Designing a minibinder against a MULE transposase domain

The starting design was an 89-residue minibinder, modelled with its strand paired to a strand of the target and two helices lying alongside. The target was a MULE transposase domain-containing protein from Malvoideae, possibly just one domain of it. All structures and changes in binding described here were computed, not measured.

Target sequence: MTVQKVTPNSPPHFKRFYVCFDSLKKGWKEGCRPILRLDGCFLKGPFKSELLSAVGRDANNQMYPVAWAIVEVECTDSWAWFLNLLAPDLNLEDGFGFTIISDQQKGLEIAINDVLPRVEHRNCARHVFANWIGRKKAKSYEFDF

Starting binder sequence: MSVDEYIEEVKELAKQNGIHVEFEFSEDESEDQEKFAISIILKVLKAFEKSLEKELKSYGKDSSFEKVVEFSISFLKKIIKEIEKLEER

Computed backbone of the complex, before any changes:
């Protein structure tokens, strides 16, 4: 049986990556408030990419990260892709009973309306994580390809 | 093994270790380069691990956040090690 392919010169073009840890999603479903903050930030490097994150709040109102994605650009398609993976992981269904907090990211509201039409979406300009952003100093994550 | 077959194997290995991952690559001919696919998956996972480590160093002491991220890093190192076995063929 001969199955080997020889494909000499086209390196694969990475597009996007999603990760969710089972222990974190279980902990979120069992012990966190029904609230998720969605954020995106640029990753430093020669290639444009962005880190998307979903962060909850535990019973002590402390940050509880749940899931991440690395995407080429922050846009409706990227957010919809992330939400379509996140929603089943967290059993969000159509979003009823849950709240999503975000800044005024372009394309995010459209993606939320498409994937989670019944979620309560709150835009919270800059102040919820002003200290978080300030402590990170608006830094970029290094991303080697 | 094709790029898609490697992705499914990585996803299953991650699932066995309590991690849900999804990867997407372009629709180009790159699917035929299985060794490159694994190396790129590893580079992505290692870059993500580095990003989490930088996040820890930036925040000082938030005990809940710090513990959750440290836990995530340890699982990520485990899955990276398992995927490296796939590369060793």
């Amino acid at each position: 049986m001969t199955v080997q392919k020889v494909t000499p010169n086209s390196p694969p073009h990475f597009k996007r990556f999603y990760v969710c840890f089972d222990s974190l999603k279980k902990g979120w479903k069992e012990g966190c408030r029904p609230i998720l903050r969605l954020d995106g930030c640029f990753l430093k490097g020669p290639f444009k990419s962005e880190l998307l994150s979903a962060v909850g709040r535990d019973a002590n109102n402390q940050m509880y990260p749940v899931a991440w994605a690395i995407v080429e650009v922050e846009c409706t398609d990227s957010w919809a892709w992330f939400l379509n993976l996140l929603a089943p992981d967290l059993n969000l269904e159509d979003g009823f009973g849950f709240t999503i907090i975000s800044d005024q990211q372009k394309g995010l509201e459209i993606a939320i309306n498409d994937v989670l039409p019944r979620v309560e979406h709150r835009n919270c300009a800059r102040h919820v994580f002003a200290n978080w952003i300030g402590r990170k100093k608006a830094k970029s994550y290094e991303f080697d390809f | 093994m094709s790029v898609d077959e490697y992705i499914e194997e990585v996803k299953e290995l991650a699932k066995q270790n309590g991690i849900h991952v999804e990867f997407e690559f372009s629709e180009d001919e790159s699917e035929d380069q299985e060794k490159f696919a694994i190396s790129i998956i590893l580079k992505v996972l290692k870059a993500f691990e580095k990003s989490l480590e930088k996040e820890l160093k930036s925040y000082g002491k938030d005990s809940s956040f710090e513990k959750v991220v440290e836990f995530s890093i340890s699982f990520l190192k485990k899955i990276i090690k398992e995927i490296e076995k796939l590369e060793e063929r």

Binder G18, H20, E22, E24 and S26 made backbone hydrogen bonds along the target from D22 back to H13. The binder's second helix covered target F14, F17 and W68, and its third lay against target F21, L24, Y64 and P65. Each variant was built on the baseline, the best design up to that point.

The first variant swapped F to V at position 23 and K to R at position 43. The model said this weakened the interface, so the starting design remained the baseline. On the binder's strand, V23 still touched target F17, while R43 in the second helix lost the lysine's faint contact with target F145. The binder shifted, and its strand lost contacts with target K15, V19 and W81. The smaller valine may have supported the strand less well, but the swaps were not tested separately.

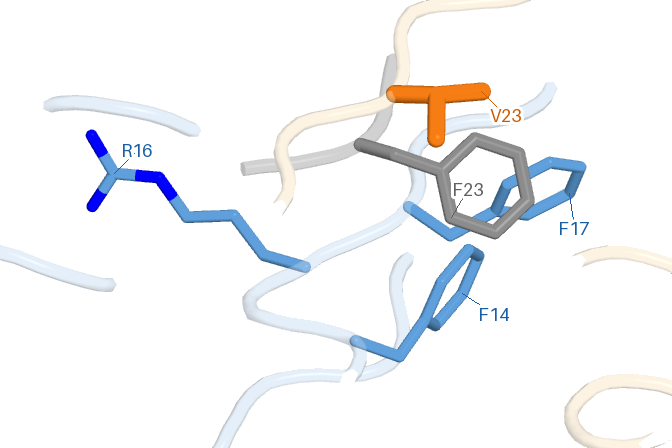
F to V at binder position 23 near target F14, R16 and F17, with the old side chain gray, the new one orange and target residues blue. Throughout, dashed lines are the polar contacts of just the one model drawn; only those that persist from model to model count as bonds in the text.

Next came E to Y at position 53 and V to N at position 68. Set against the baseline, this variant was a stronger predicted binder, and both swaps were carried forward. Position 53 had no lasting target contact before or after. In the third helix, V68 had rested against target L24, Y64 and P65, and N68 kept L24 and Y64. With contacts also lost elsewhere, the interface offered no clear explanation, and neither swap could be credited alone.

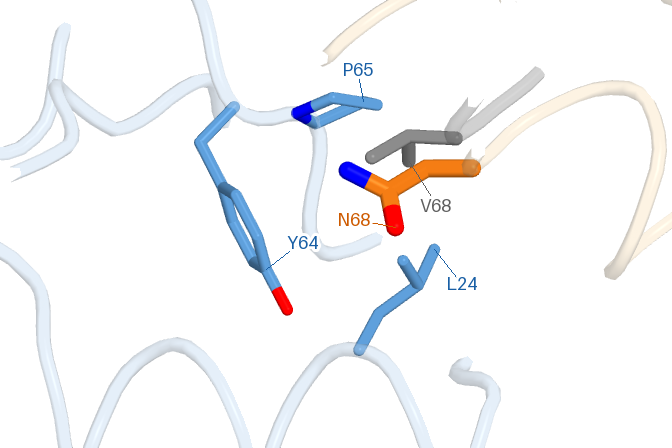
V to N at binder position 68, with target L24, Y64 and P65.

E to N at position 24 was paired with E to D at position 55. In simulations, this variant was predicted to bind far less favorably than the baseline, and it was dropped. Binder E24 had formed salt bridges with target K15 and R16. Neutral N24 kept the backbone pairing and hydrogen-bonded to target R16 and W81, but could not pair charges. In the second helix, the shorter D55 lost the glutamate's hydrogen bond to target Y141 and only grazed W68. Either loss could have mattered.

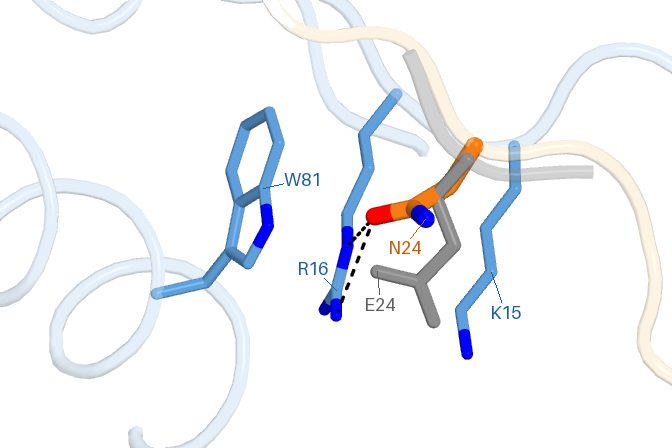
E to N at binder position 24, with target K15, R16 and W81.

Position 24 was then changed alone, from E to F. With this swap in the sequence, predicted affinity was lower, and the baseline stood. The ring lay against target K15, R16 and W81, but the salt bridges and the hydrogen bond to W81 were gone, as was the bond from binder E55 to target Y141. Both replacements at position 24 removed a negative charge, suggesting that this basic patch preferred an acidic partner.

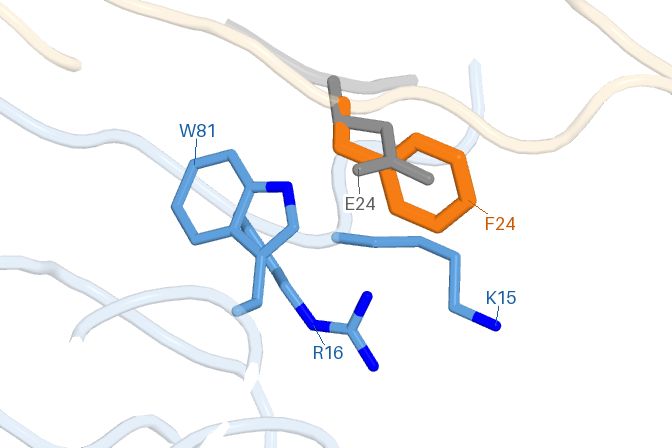
E to F at binder position 24, with target K15, R16 and W81.

Given F to I at position 48, the model expected greatly diminished binding, and the swap was discarded. From the second helix, binder F48 had spanned target F17, V19, F21 and W68. Isoleucine lost F17, and new contacts from the third helix did not compensate. A broad aromatic ring probably filled this hydrophobic surface better than a smaller, branched side chain.

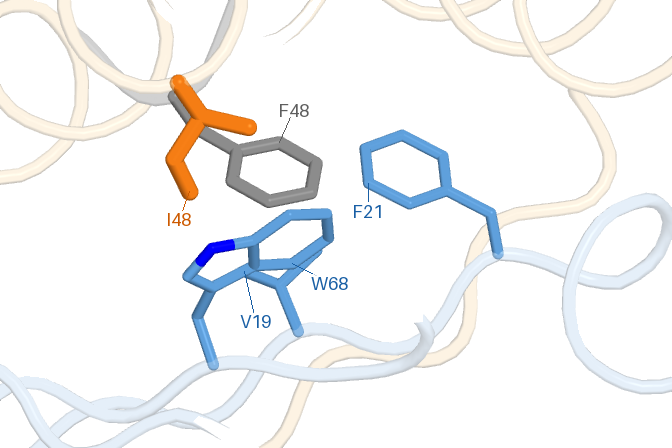
F to I at binder position 48, with target V19, F21 and W68 and the old binder laid onto the new pose.

Another variant combined I to K at position 19 with F to L at position 23. The model said these greatly weakened the interface, and neither was kept. Binder I19 had touched target F21, and binder F23 had touched target F14 and F17. The variant could not be placed reliably, so its contacts were unknown. A charge beside one aromatic residue and a smaller side chain beside the others may have undermined the strand's hydrophobic face.

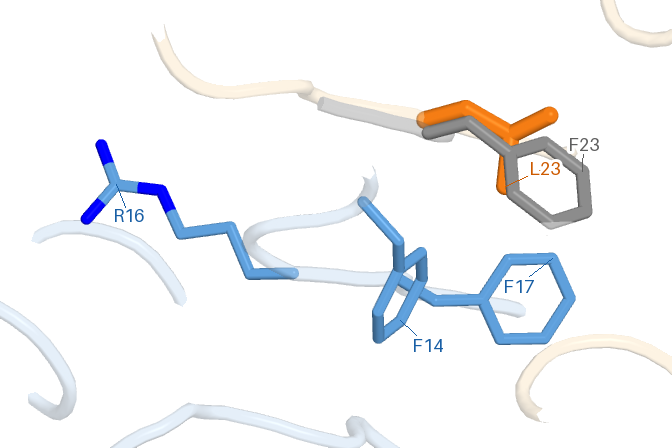
F to L at binder position 23, with target F14, R16 and F17.

L to R at position 52 came with N to S at position 68. Against the baseline, this variant was a far weaker predicted binder and was set aside. Binder L52, in the second helix, had met target F21 and W68, while binder N68 had met target L24 and Y64. Again the model found no dependable placement. Burying arginine's charge among aromatic rings was a plausible cost, although the shorter serine could also have contributed.

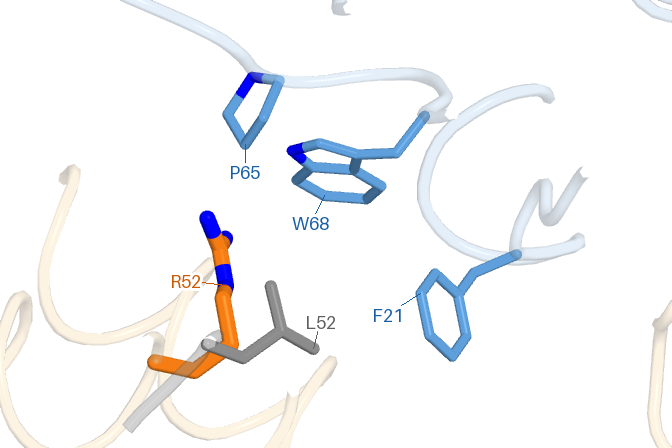
L to R at binder position 52, with target F21, P65 and W68 and the variant laid onto the earlier design's pose.

In simulations, the variant with V to I at position 44 was predicted to bind less favorably than the baseline, which was retained. From the second helix, binder V44 had contacted target F14, F17 and F145. Isoleucine kept the first two but lost F145, and the binder moved. The site seemed to have little room for even one extra carbon.

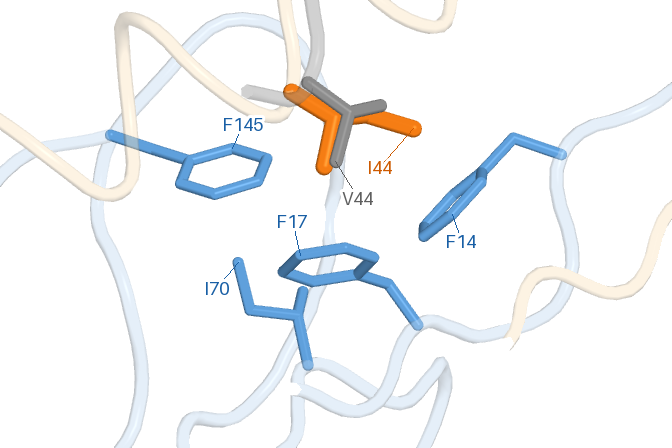
V to I at binder position 44, with target F14, F17, I70 and F145.

Once S to K at position 26 was in the sequence, predicted affinity was higher, and this variant became the baseline. In the loop just past the binder's strand, K26 preserved the serine's backbone hydrogen bond to target H13. Its longer side chain also lay along target K15 and formed a salt bridge with target E72, which probably explained the gain. The bond from binder E55 to target Y141 disappeared here too, so it was evidently dispensable.

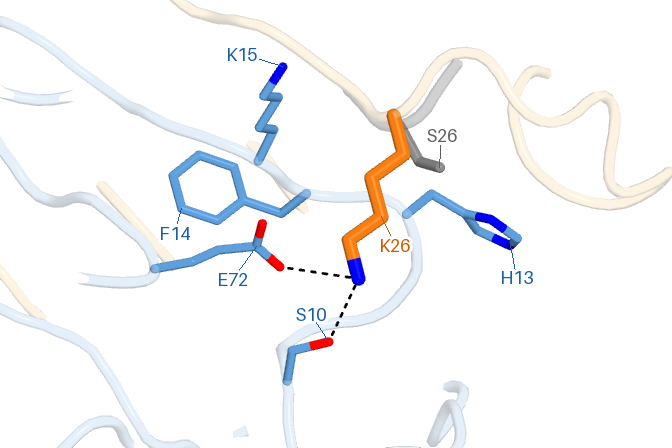
S to K at binder position 26, with target S10, H13, F14, K15 and E72.

Given S to A at position 72, the model expected improved binding, and the swap joined the baseline. Both side chains touched target F21 from the third helix. Alanine favors helices and has no hydroxyl to bury against a ring, either of which might have helped. Meanwhile, binder E24 settled against target W81 and gave up its salt bridge to K15, keeping the one to R16.

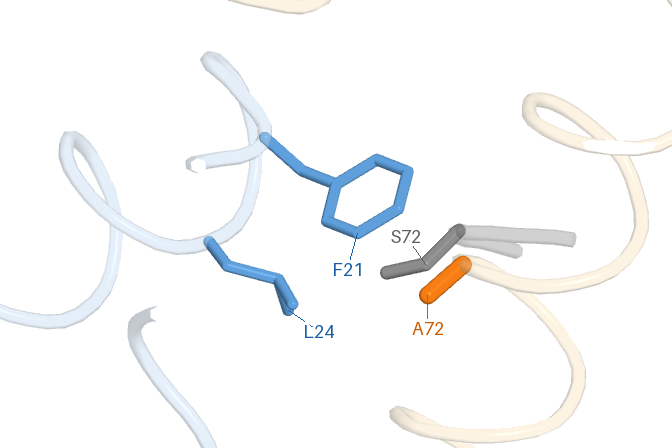
S to A at binder position 72, with target F21 and L24.

The model said F to E at position 36 left the interface about as strong as before, and the baseline was unchanged. In the baseline, this second-helix phenylalanine had no persistent target contact, whereas the glutamate touched target P12. Tolerance of such different chemistry suggested a peripheral position.

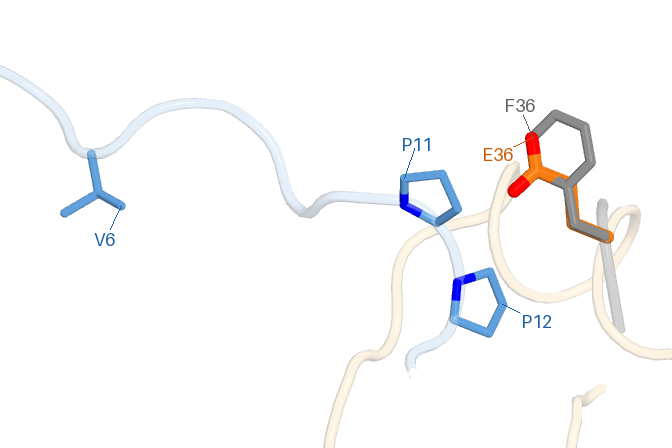
F to E at binder position 36, with target V6, P11 and P12.

G to R at position 18 was tried with F to E at position 23. This variant was predicted to be a far weaker binder than the baseline and was not kept. Binder G18, in the loop before the strand, had made a backbone hydrogen bond to target D22, and binder F23 had rested on target F17. No trustworthy arrangement emerged for the variant. Losing glycine's flexibility or placing a charge against an aromatic ring could each have disrupted the pairing.

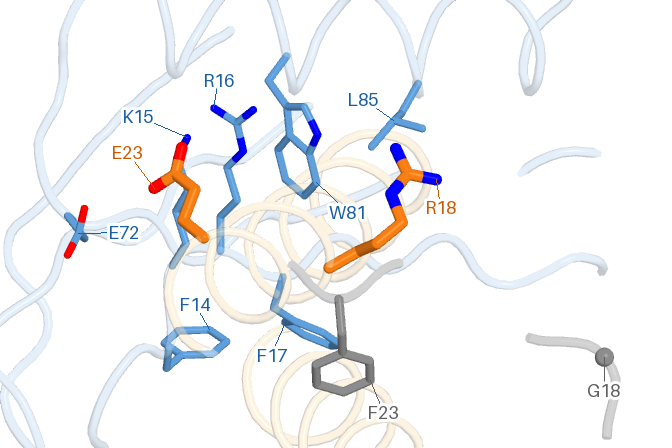
G to R at binder position 18 and F to E at position 23, with target F14, K15, R16, F17, E72, W81 and L85 and the variant laid onto the earlier design's pose.

The next pair was G to S at position 18 and V to R at position 44. In simulations, this variant's computed binding was far less favorable, leaving the baseline in place. Binder S18 kept the backbone bond to target D22 and added contact with it. Binder R44 still touched target F14 but traded F17 for F47, and binder F48 lost target F21. The long, charged arginine may have unsettled the hydrophobic center, though this pair could not apportion the cost.

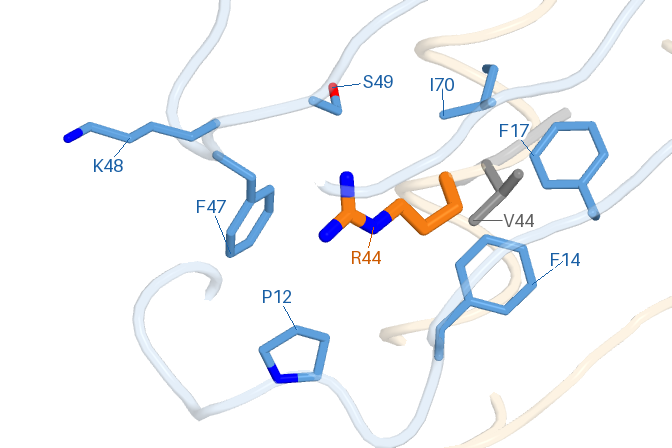
V to R at binder position 44, with target P12, F14, F17, F47, K48, S49 and I70.

V to R at position 44 was also combined with S to L at position 51. With both in the sequence, predicted affinity was lower, and neither was adopted. Here binder R44 kept target F14 and F17 and hydrogen-bonded to the backbone of F145. Further along the second helix, S51 had only brushed target L43 and L51, whereas leucine nestled against both and reached Y141 and F143. Despite these additions, the binder's strand lost contacts with target F17 and W81.

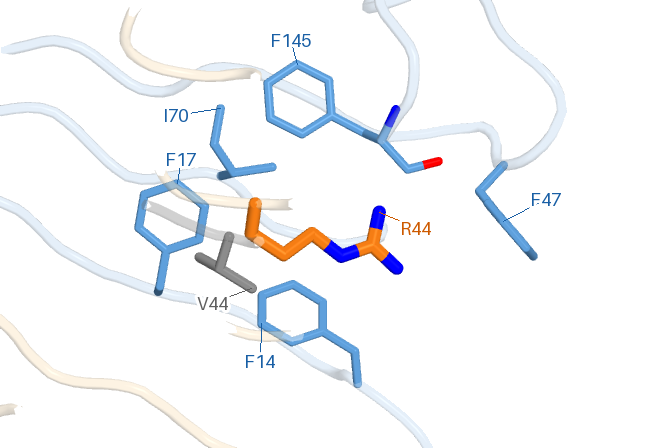
V to R at binder position 44, with target F14, F17, F47, I70 and F145.

Given G to S at position 18 and V to I at position 69, the model expected greatly diminished binding, so the baseline held. Binder S18 again kept its bond to target D22. In the third helix, V69 had rested on target P65, but I69 lost it and merely skimmed L24. Every replacement of G18 had fared badly, perhaps because the loop needed a backbone shape that glycine adopts easily, but each had come with another swap.

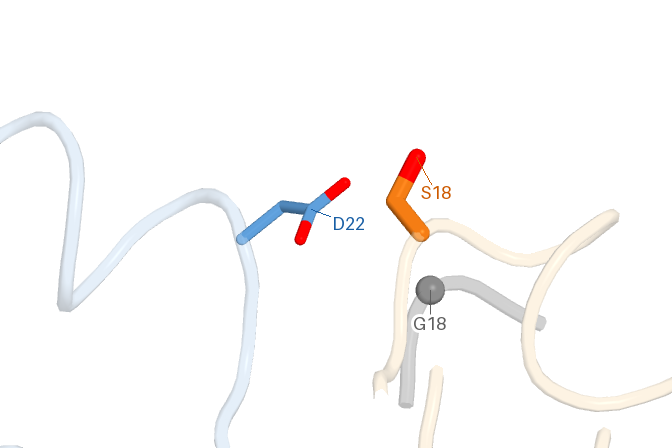
G to S at binder position 18, with target D22.

V to R at position 44 was then made alone. The model said it greatly weakened the interface, and it was rejected. Binder R44 again traded target F17 for F47, and binder E22 and E24 lost their close contact with target W81. Arginine thus sufficed for a large predicted loss, consistent with a tight nonpolar site. The milder loss alongside S to L at position 51 suggested that the leucine had partly compensated.

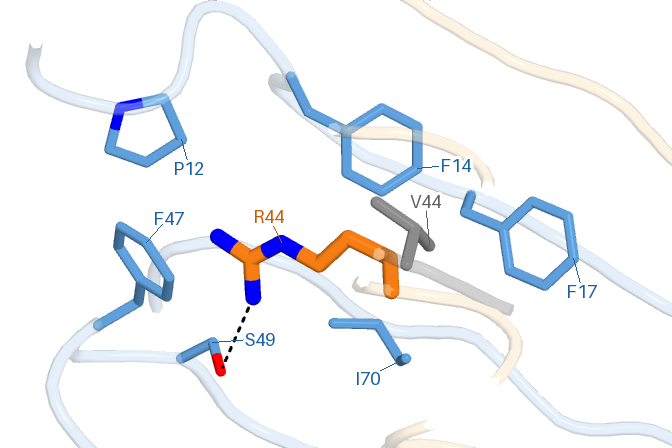
V to R at binder position 44, with target P12, F14, F17, F47, S49 and I70.

The best design carried E to Y at position 53, V to N at position 68, S to K at position 26 and S to A at position 72. Its predicted binding was far better than that of the start, and its interface was modelled with confidence.

Final binder sequence: MSVDEYIEEVKELAKQNGIHVEFEFKEDESEDQEKFAISIILKVLKAFEKSLYKELKSYGKDSSFEKNVEFAISFLKKIIKEIEKLEER

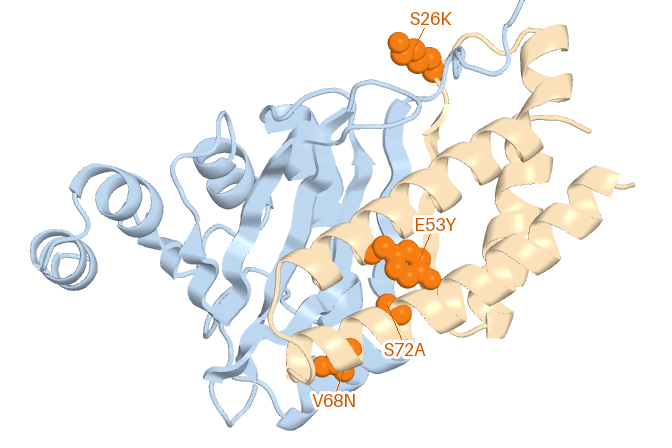
The whole final complex, with the target pale blue, the binder pale orange and side chains that differ from the start as orange spheres.

Against this target, the predictions favored a strand paired along target H13 to D22, with an acid at binder position 24 for target R16 and W81 and a lysine at 26 reaching target E72. Over the hydrophobic surface of target F14, F17, V19, F21 and W68, they favored a compact valine at binder position 44, a broad phenylalanine at 48 and a small alanine at 72. Paired swaps gave less certain support for keeping binder G18, I19, F23, L52 and V69, and for adopting Y53 with N68, while position 36 appeared tolerant. The predictions argued against putting charge into the hydrophobic center, enlarging position 44, shrinking position 48 or removing the acid at position 24.